Side-chain changes in a minibinder against a bacterial glyoxalase-like domain

The site on this bacterial glyoxalase-like domain poses a mixed chemical problem. Aromatic and aliphatic side chains lie among charged ones across strands, loops and a helical stretch, and any polar group that a binder covers must give up some of its contact with water.

Target sequence: MKLTYTILYVNNVTDSVEFYQKAFGIKPRFIHESGDYAEMETGEVILAFCAHNLARNIIKKSYLKASRDQLIGSQISFEPHNLKEAYETALENGAKSVSPPEVKPWGWESAILMDLEGHIVEIAKEIEV

Starting design, a helical minibinder of 69 residues: GLSRAEIRKILEEYAEENNISPFSVFHQARAAWDAAEKSGDKEEEKFAYLVMDVAFDLFKEDAERQAKQ

The predicted pose of the binder on its target:
């Protein structure tokens, strides 16, 4: 079994695509004309966005939407080329800091952000010696 | 080349002939686009992208129909 893609359910797919492109430098690879679904160029595991209306048609159950006022218990993580630059760029483009860059005991530097809709996004990079 | 309407008809017939869902058709179309992208053939990539886009239309419409039941 392989993890092939992970999907964030969002209010606005087009806004999420633009945000991830500006904040994290991640380009889209597929944007459906309806504006209900998109995929980002994230390597072997594809990050996708799906509008709530389409997601509800698929799941057929209620779920709690992400919110900046109350975080939900999931996270995606990216490895930037330069962590401090990536953090500052993300803040300049509308990300909100949850935890600023911090060196961890296991030799990585990590920061925690919220995207536009309150999804938790970590950026982390191993410290070069 | 083929129009969106011609592609749609081909995909609908393919789904029916193989007794597979619109989601399965979209999944196969996405895999074909991934392969075309890696091949470096820009014309094949453009065509595969269009097929994937039309396949998503069929999946979205099916999901909407299922939600009305």
């Amino acid at each position: 079994m392989k993890l092939t893609y992970t999907i964030l359910y969002v209010n606005n797919v087009t806004d999420s695509v633009e945000f991830y492109q500006k904040a994290f430098g991640i380009k889209p690879r597929f944007i459906h004309e309806s504006g209900d679904y998109a995929e980002m160029e994230t390597g072997e595991v594809i990050l996708a966005f799906c509008a709530h209306n389409l997601a509800r048609n698929i799941i057929k159950k209620s779920y709690l939407k992400a919110s900046r006022d109350q975080l939900i218990g999931s996270q995606i993580s990216f490895e930037p080329h330069n962590l401090k630059e990536a953090y500052e760029t993300a803040l300049e483009n509308g990300a909100k800091s949850v935890s600023p860059p911090e060196v961890k005991p296991w030799g990585w530097e990590s920061a925690i952000l919220m995207d536009l809709e309150g999804h938790i996004v970590e950026i982390a990079k191993e410290i070069e010696v | 080349g083929l129009s969106r309407a011609e592609i749609r008809k081909i995909l609908e017939e393919y789904a029916e002939e193989n007794n597979i869902s619109p989601f399965s058709v979209f999944h196969q179309a996405r895999a074909a686009w991934d392969a075309a992208e890696k091949s470096g053939d820009k014309e094949e990539e453009k065509f595969a992208y269009l097929v994937m886009d039309v396949a998503f239309d069929l999946f979205k419409e099916d999901a909407e129909r299922q939600a009305k039941q």

All structures and binding effects described here were predicted by computation, and none was measured at the bench. Mutations always refer to the binder, and each variant was made from, and compared with, the best design so far.

1. Asp53→Gln was predicted to strengthen binding. The starting design could not be placed reliably on the target. In the variant, Gln53 on helix 3 lay against target Phe30, His32 and Glu33, hydrogen bonded to the backbone of target Ile31 and Glu33, and bonded through its own backbone to target His32. A neutral amide that can donate hydrogen bonds probably suited this acidic loop better than a carboxylate. Gln53 was carried forward.

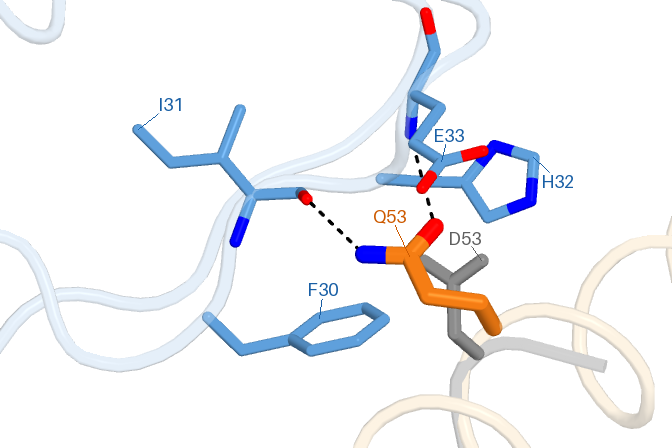
Asp53→Gln, with the old side chain in gray, the new one in orange, and target Phe30, Ile31, His32 and Glu33 in blue. Dashes in these pictures mark polar contacts in a single prediction; the text follows the consensus of the predictions, so the two can differ.

2. Tyr49→Leu left predicted binding about the same and was not kept. On helix 3, leucine still rested on target Phe30 but could not make tyrosine's hydrogen bond to the target Ile31 backbone. Binder Trp33 gained contact with target Phe30, while binder Gln66 lost a bond to target Lys60. The tyrosine hydroxyl appeared dispensable in this setting.

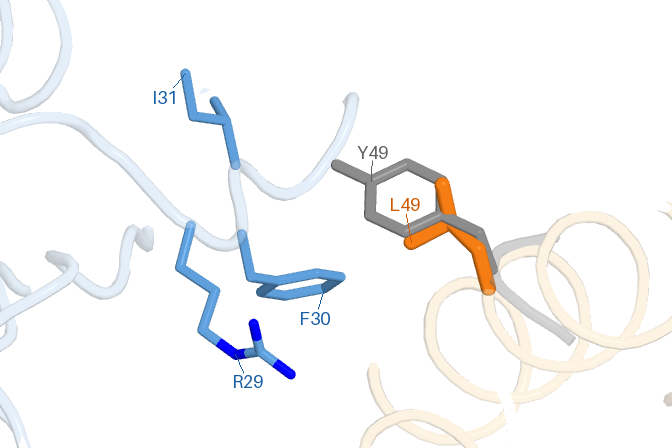
Tyr49→Leu beside target Arg29, Phe30 and Ile31.

3. Gln53→Ile underperformed in silico. Isoleucine touched the same target residues, Phe30, His32 and Glu33, but the hydrogen bonds to the backbone of target Ile31 and Glu33 disappeared. Filling the space was apparently not enough, and Gln53 stayed.

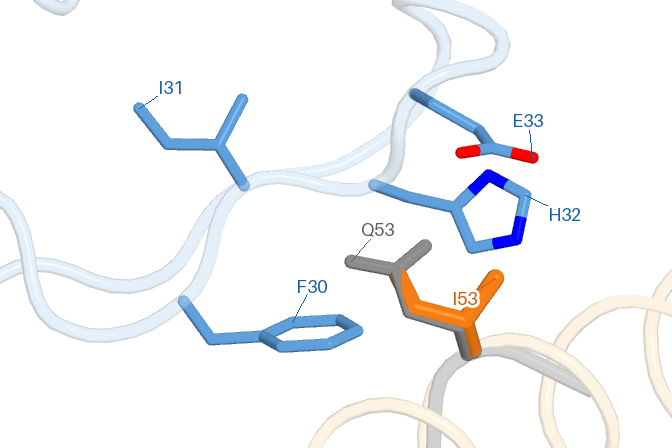
Gln53→Ile with target residues Phe30 through Glu33.

4. Phe59→His + Lys60→Gly was computed to be unfavorable. On helix 3, Phe59 had leaned on target Ile58, which histidine only grazed. Lys60 had contacted target Leu54 and formed a salt bridge with target Asp36, whereas glycine kept only a trace of the leucine contact. Either loss, or glycine's low helix propensity, could have contributed, and both mutations were dropped.

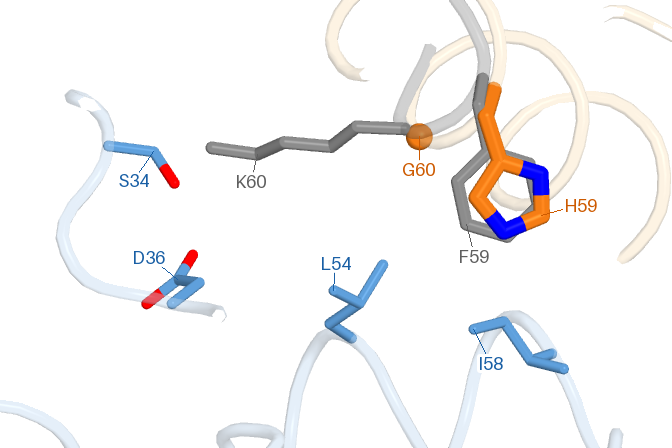
Phe59→His + Lys60→Gly near target Ser34, Asp36, Leu54 and Ile58.

5. Gln53→Asp + Ala63→Val was expected to hurt binding and was set aside. Val63 on helix 3 settled against target Asn57 and Ile58, which alanine had scarcely reached. Asp53, however, lost glutamine's packing and its bond to the target Ile31 backbone, and put a negative charge near target Glu33. Given the first variant, this reversion was the likelier cause.

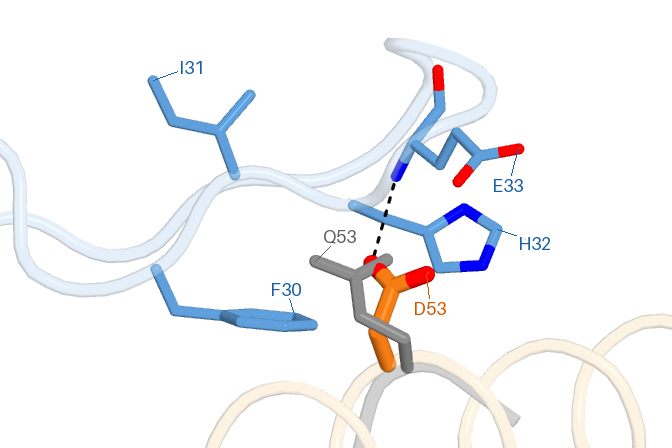
Gln53→Asp beside target Phe30, Ile31, His32 and Glu33.

6. With Gln53→Glu, binding was predicted to weaken. Glutamate has nearly the shape of glutamine, yet it lost the bond to the target Ile31 backbone and the packing on target His32, and brought like charge close to target Glu33. Binder Gln66 also lost its bond to target Lys60. The comparison suggested that the neutral amide itself mattered, and Gln53 remained.

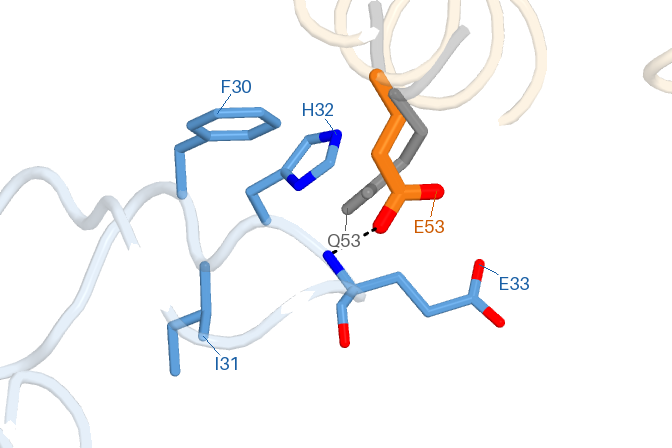
Gln53→Glu among target Phe30, Ile31, His32 and Glu33.

7. Arg4→Lys + Met52→Trp underperformed severely in silico and was discarded. Arg4 on helix 1 had formed a salt bridge with target Glu33, and Met52 on helix 3 had sat against target Phe30. The variant had no dependable binding geometry. A bulky indole may have crowded the interface, but neither mutation was tested alone.

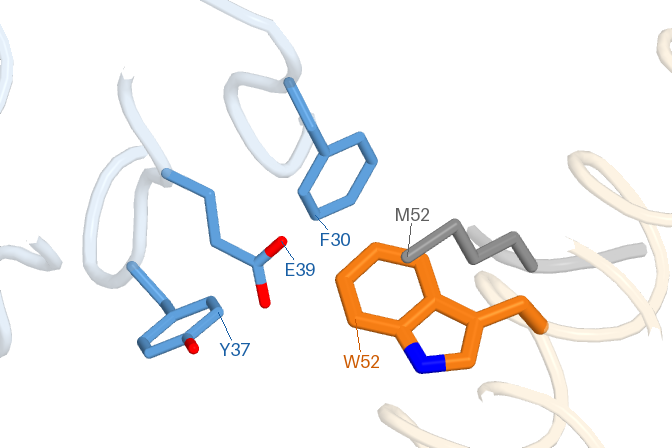
Met52→Trp with target Phe30, Tyr37 and Glu39.

8. Gln53→Ser + Phe56→Arg was computed to be strongly unfavorable, and the binder's position again became uncertain. Phe56 on helix 3 had nestled among target His32, Tyr37 and Leu54, a largely nonpolar patch that may accommodate a charge poorly. Serine was probably too short to reproduce the bonds of Gln53. The two effects could not be separated, and neither mutation was kept.

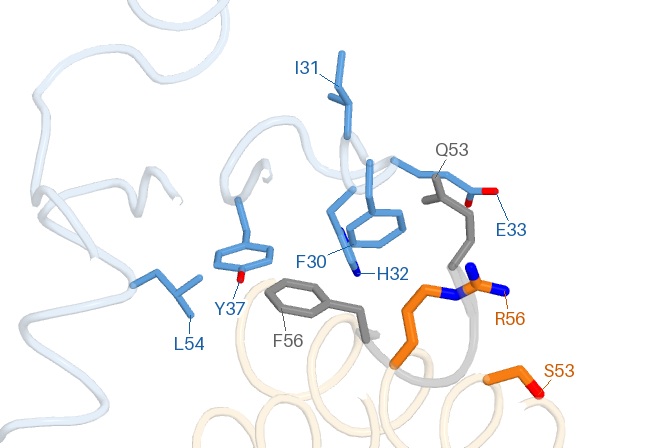
Gln53→Ser + Phe56→Arg near target Phe30, His32, Glu33, Tyr37 and Leu54.

9. Trp33→Tyr + Met52→Leu outperformed the best design so far in silico. Tyr33 on helix 2 preserved tryptophan's contact with target Arg29 and added a hydrogen bond to its backbone, while Leu52 took over methionine's place on target Phe30. Binder Phe26 and Lys60 lost some packing, and binder Glu37 came near the like-charged target Glu41. The new bond or leucine's fit may have outweighed these costs. Both mutations were carried forward.

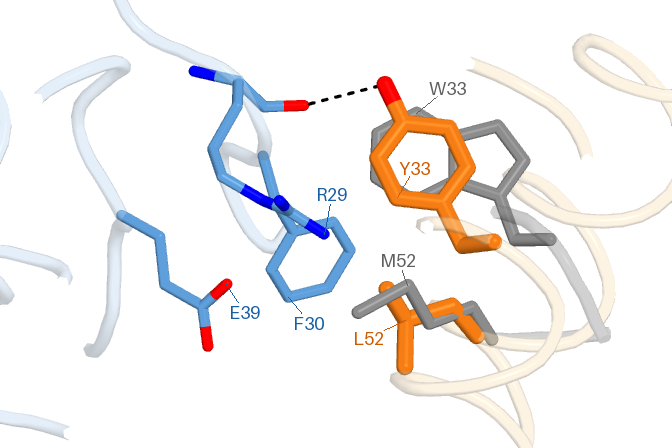
Trp33→Tyr + Met52→Leu beside target Arg29, Phe30 and Glu39.

10. Tyr49→Phe + Asp57→Glu was predicted to weaken binding greatly and was rejected. Phe49 stayed on target Phe30 without the bond to the target Ile31 backbone. Glu57 on helix 3 kept aspartate's hydrogen bond to target His32 and also pressed against it. Among other shifts, binder Tyr33 lost its bond to target Arg29, and binder Arg30 approached that positive residue. Since Leu49 had earlier been tolerated without a hydroxyl, suspicion fell on Glu57 or the combination, though the contacts did not explain so large a loss.

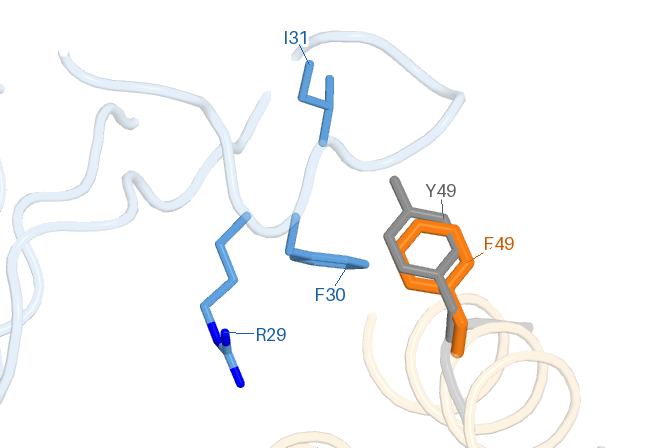
Tyr49→Phe with target Arg29, Phe30 and Ile31.

11. Phe23→Trp made no clear difference in silico and was not adopted. Phe23 on helix 2 had no persistent partner, whereas the larger tryptophan reached target Tyr5. Binder Phe26, Arg30 and Phe56 gained packing too, but binder Tyr33 let go of target Arg29, so gains and losses may have cancelled.

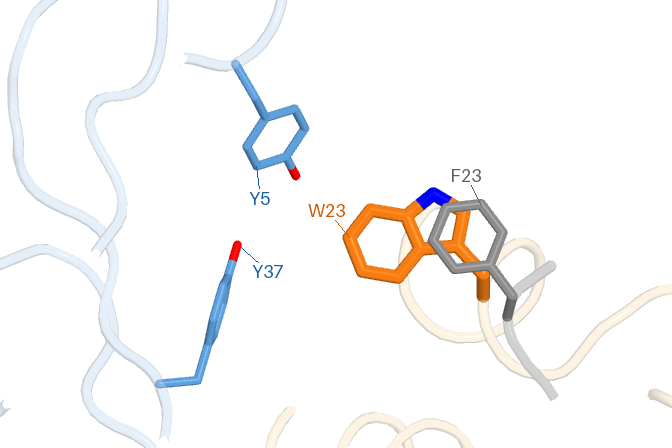
Phe23→Trp near target Tyr5 and Tyr37.

12. Lys60→Val was expected to hurt. Valine exchanged the salt bridge with target Asp36 for nonpolar contact with target Leu54. Binder Ala67 shifted from target Asn57 to target Lys60, and binder Arg30 met target Ile46. As with the earlier glycine variant, the result was consistent with a useful charge pair, and binder Lys60 stayed.

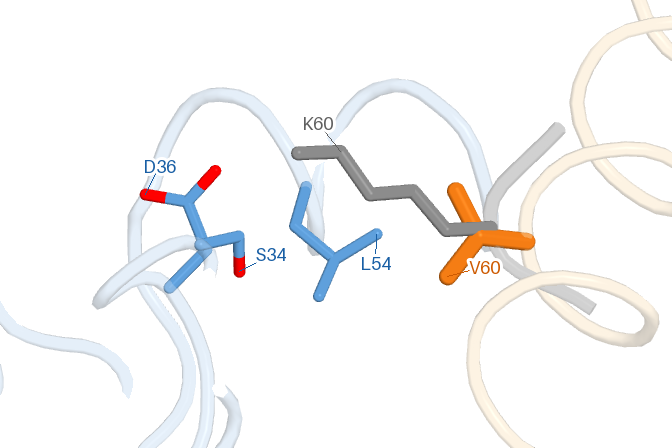
Lys60→Val beside target Ser34, Asp36 and Leu54.

13. Arg30→Ile was computed to be unfavorable. From helix 2, arginine had formed a salt bridge with target Glu39 and had both touched and hydrogen bonded to target Tyr5. Isoleucine only brushed these residues and target Arg29, against which binder Tyr33 also stopped packing. Length and positive charge both seemed useful here, so Arg30 was retained.

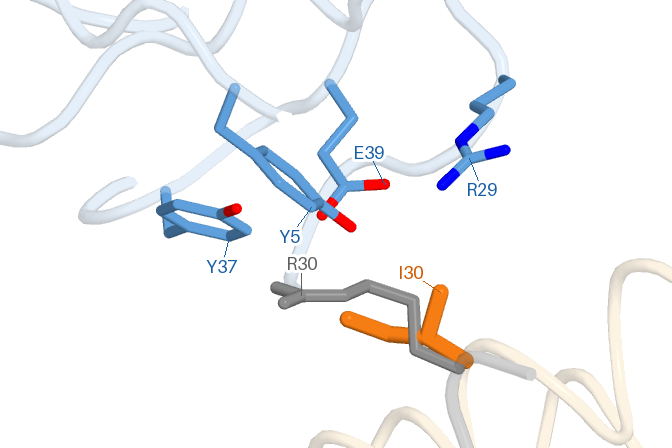
Arg30→Ile among target Tyr5, Arg29, Tyr37 and Glu39.

14. Phe23→Trp + His27→Lys was expected to help, and both mutations were carried forward. Trp23 again reached target Tyr5, and binder Phe26 gained contact with target Phe30 and Glu39. Binder Arg30 left target Tyr5 and came near target Arg29. Because Trp23 alone had been neutral, Lys27 seemed to make the difference, by itself or together with tryptophan. The contacts did not show how, since neither residue at this helix 2 position touched the target consistently.

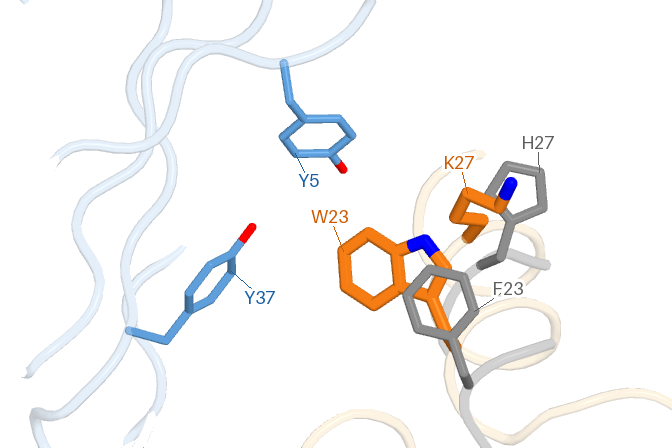
Phe23→Trp + His27→Lys with target Tyr5 and Tyr37.

15. After Phe26→His, predicted binding was essentially unchanged. Phenylalanine on helix 2 had covered target Phe30, Tyr37 and Glu39. Histidine kept the first contact and hydrogen bonded to target Glu39, while binder Glu37 came to rest on target Arg29. A polar bond may have compensated for lost packing. Phe26 stayed.

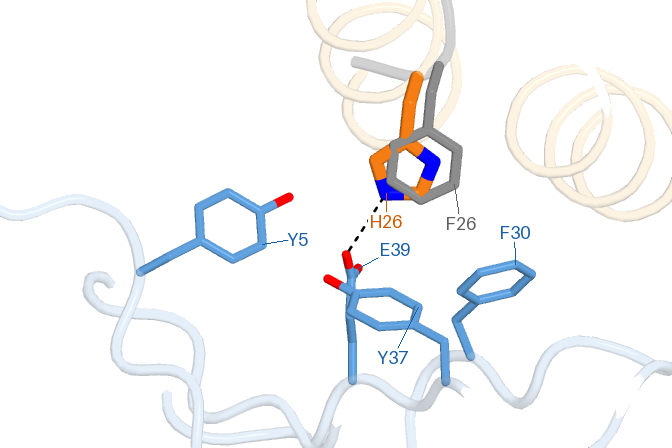
Phe26→His near target Tyr5, Phe30, Tyr37 and Glu39.

16. Gln53→Asp + Gln66→Arg underperformed in silico and was dropped. Near the end of helix 3, Arg66 hydrogen bonded through its backbone to target Lys60, which Gln66 had hardly touched in the best design so far. Asp53 once more lacked the bond to target Ile31 and sat close to the like-charged target Glu33, making it the more probable liability.

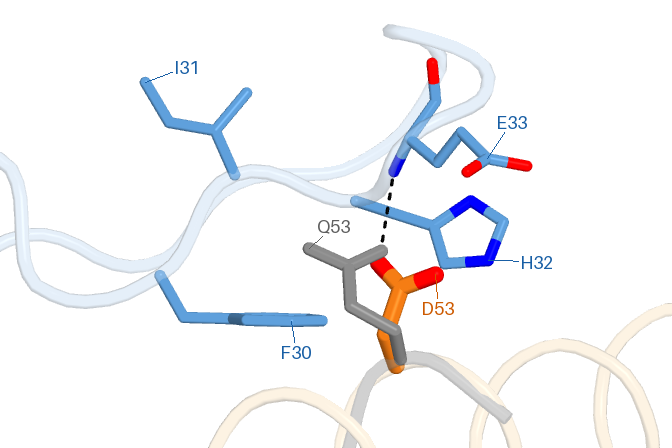
Gln53→Asp with target residues Phe30 through Glu33.

17. Arg30→Met + Phe56→Trp was predicted to weaken binding sharply. Met30 lay against target Arg29 and Phe30 but gave up arginine's salt bridge with target Glu39 and its contact with target Ile46. Trp56 kept target His32, Tyr37 and Leu54 as neighbors and bonded to target Asp36, but lost target Phe30. Binder Phe26, Tyr33 and Lys60 also lost contacts. The missing salt bridge echoed Ile30, although the larger ring may have shared the blame. Neither mutation was kept.

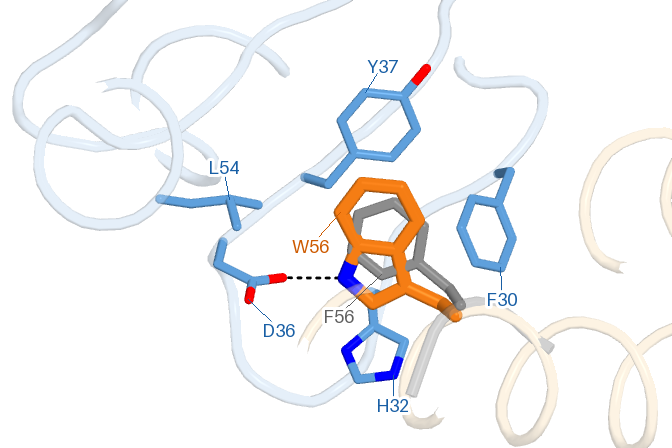
Phe56→Trp among target Phe30, His32, Asp36, Tyr37 and Leu54.

18. Asp57→Ser was computed to be favorable and was kept. Serine preserved the side-chain hydrogen bond to target His32 and added one from its own backbone. Binder Lys60 traded its bond to target Ser34 for packing, and binder Gln53 no longer packed against target Glu33. A small, neutral residue may sit more comfortably beside this acidic loop, a reading that also fit the poor result of the Glu57 variant.

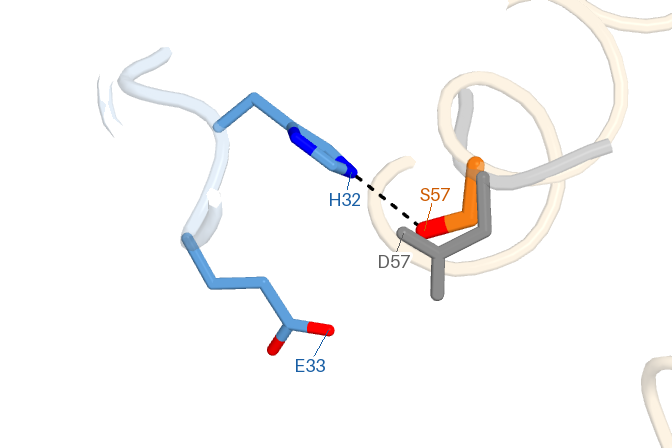
Asp57→Ser beside target His32 and Glu33.

Variant 18 was the best design overall and far outperformed the start in silico, with a confidently modelled interface. It carried Phe23→Trp + His27→Lys + Trp33→Tyr + Met52→Leu + Asp53→Gln + Asp57→Ser.

Final sequence: GLSRAEIRKILEEYAEENNISPWSVFKQARAAYDAAEKSGDKEEEKFAYLVLQVAFSLFKEDAERQAKQ

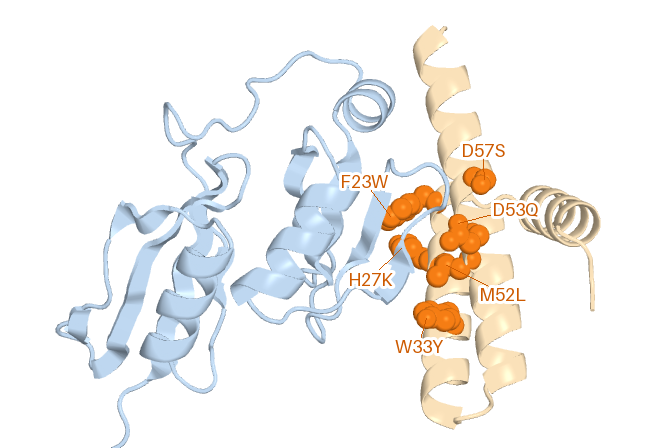
The final complex, with the target in pale blue, the binder in pale orange, and side chains that differ from the start as orange spheres.

The predictions favored neutral hydrogen-bonding residues facing target Ile31, His32 and Glu33. Glutamine at binder position 53 was the clearest preference, ahead of aspartate, glutamate and isoleucine, and serine was preferred to aspartate at 57. Next to these, binder Phe26, Tyr49, Leu52 and Phe56 formed a hydrophobic cluster around target Phe30, with histidine tolerated at 26 and leucine at 49. Binder Trp23 and Phe59 extended the nonpolar contact to target Tyr5 and Ile58, and binder Tyr33 lay against target Arg29.

Around that cluster, the models favored long, positive side chains, with binder Arg30 paired to target Glu39 and binder Lys60 to target Asp36. Further salt bridges, not tested individually, joined binder Arg4 to target Glu33 and binder Asp34 and Glu37 to target Arg29. Binder Lys27 was favored alongside Trp23 despite having no steady partner. The predictions argued against acids at binder positions 53 and 57 and against short nonpolar replacements at 30 and 60. Tryptophan at 52 and tryptophan or arginine at 56 also warranted caution, although their large predicted losses arose only in paired mutations.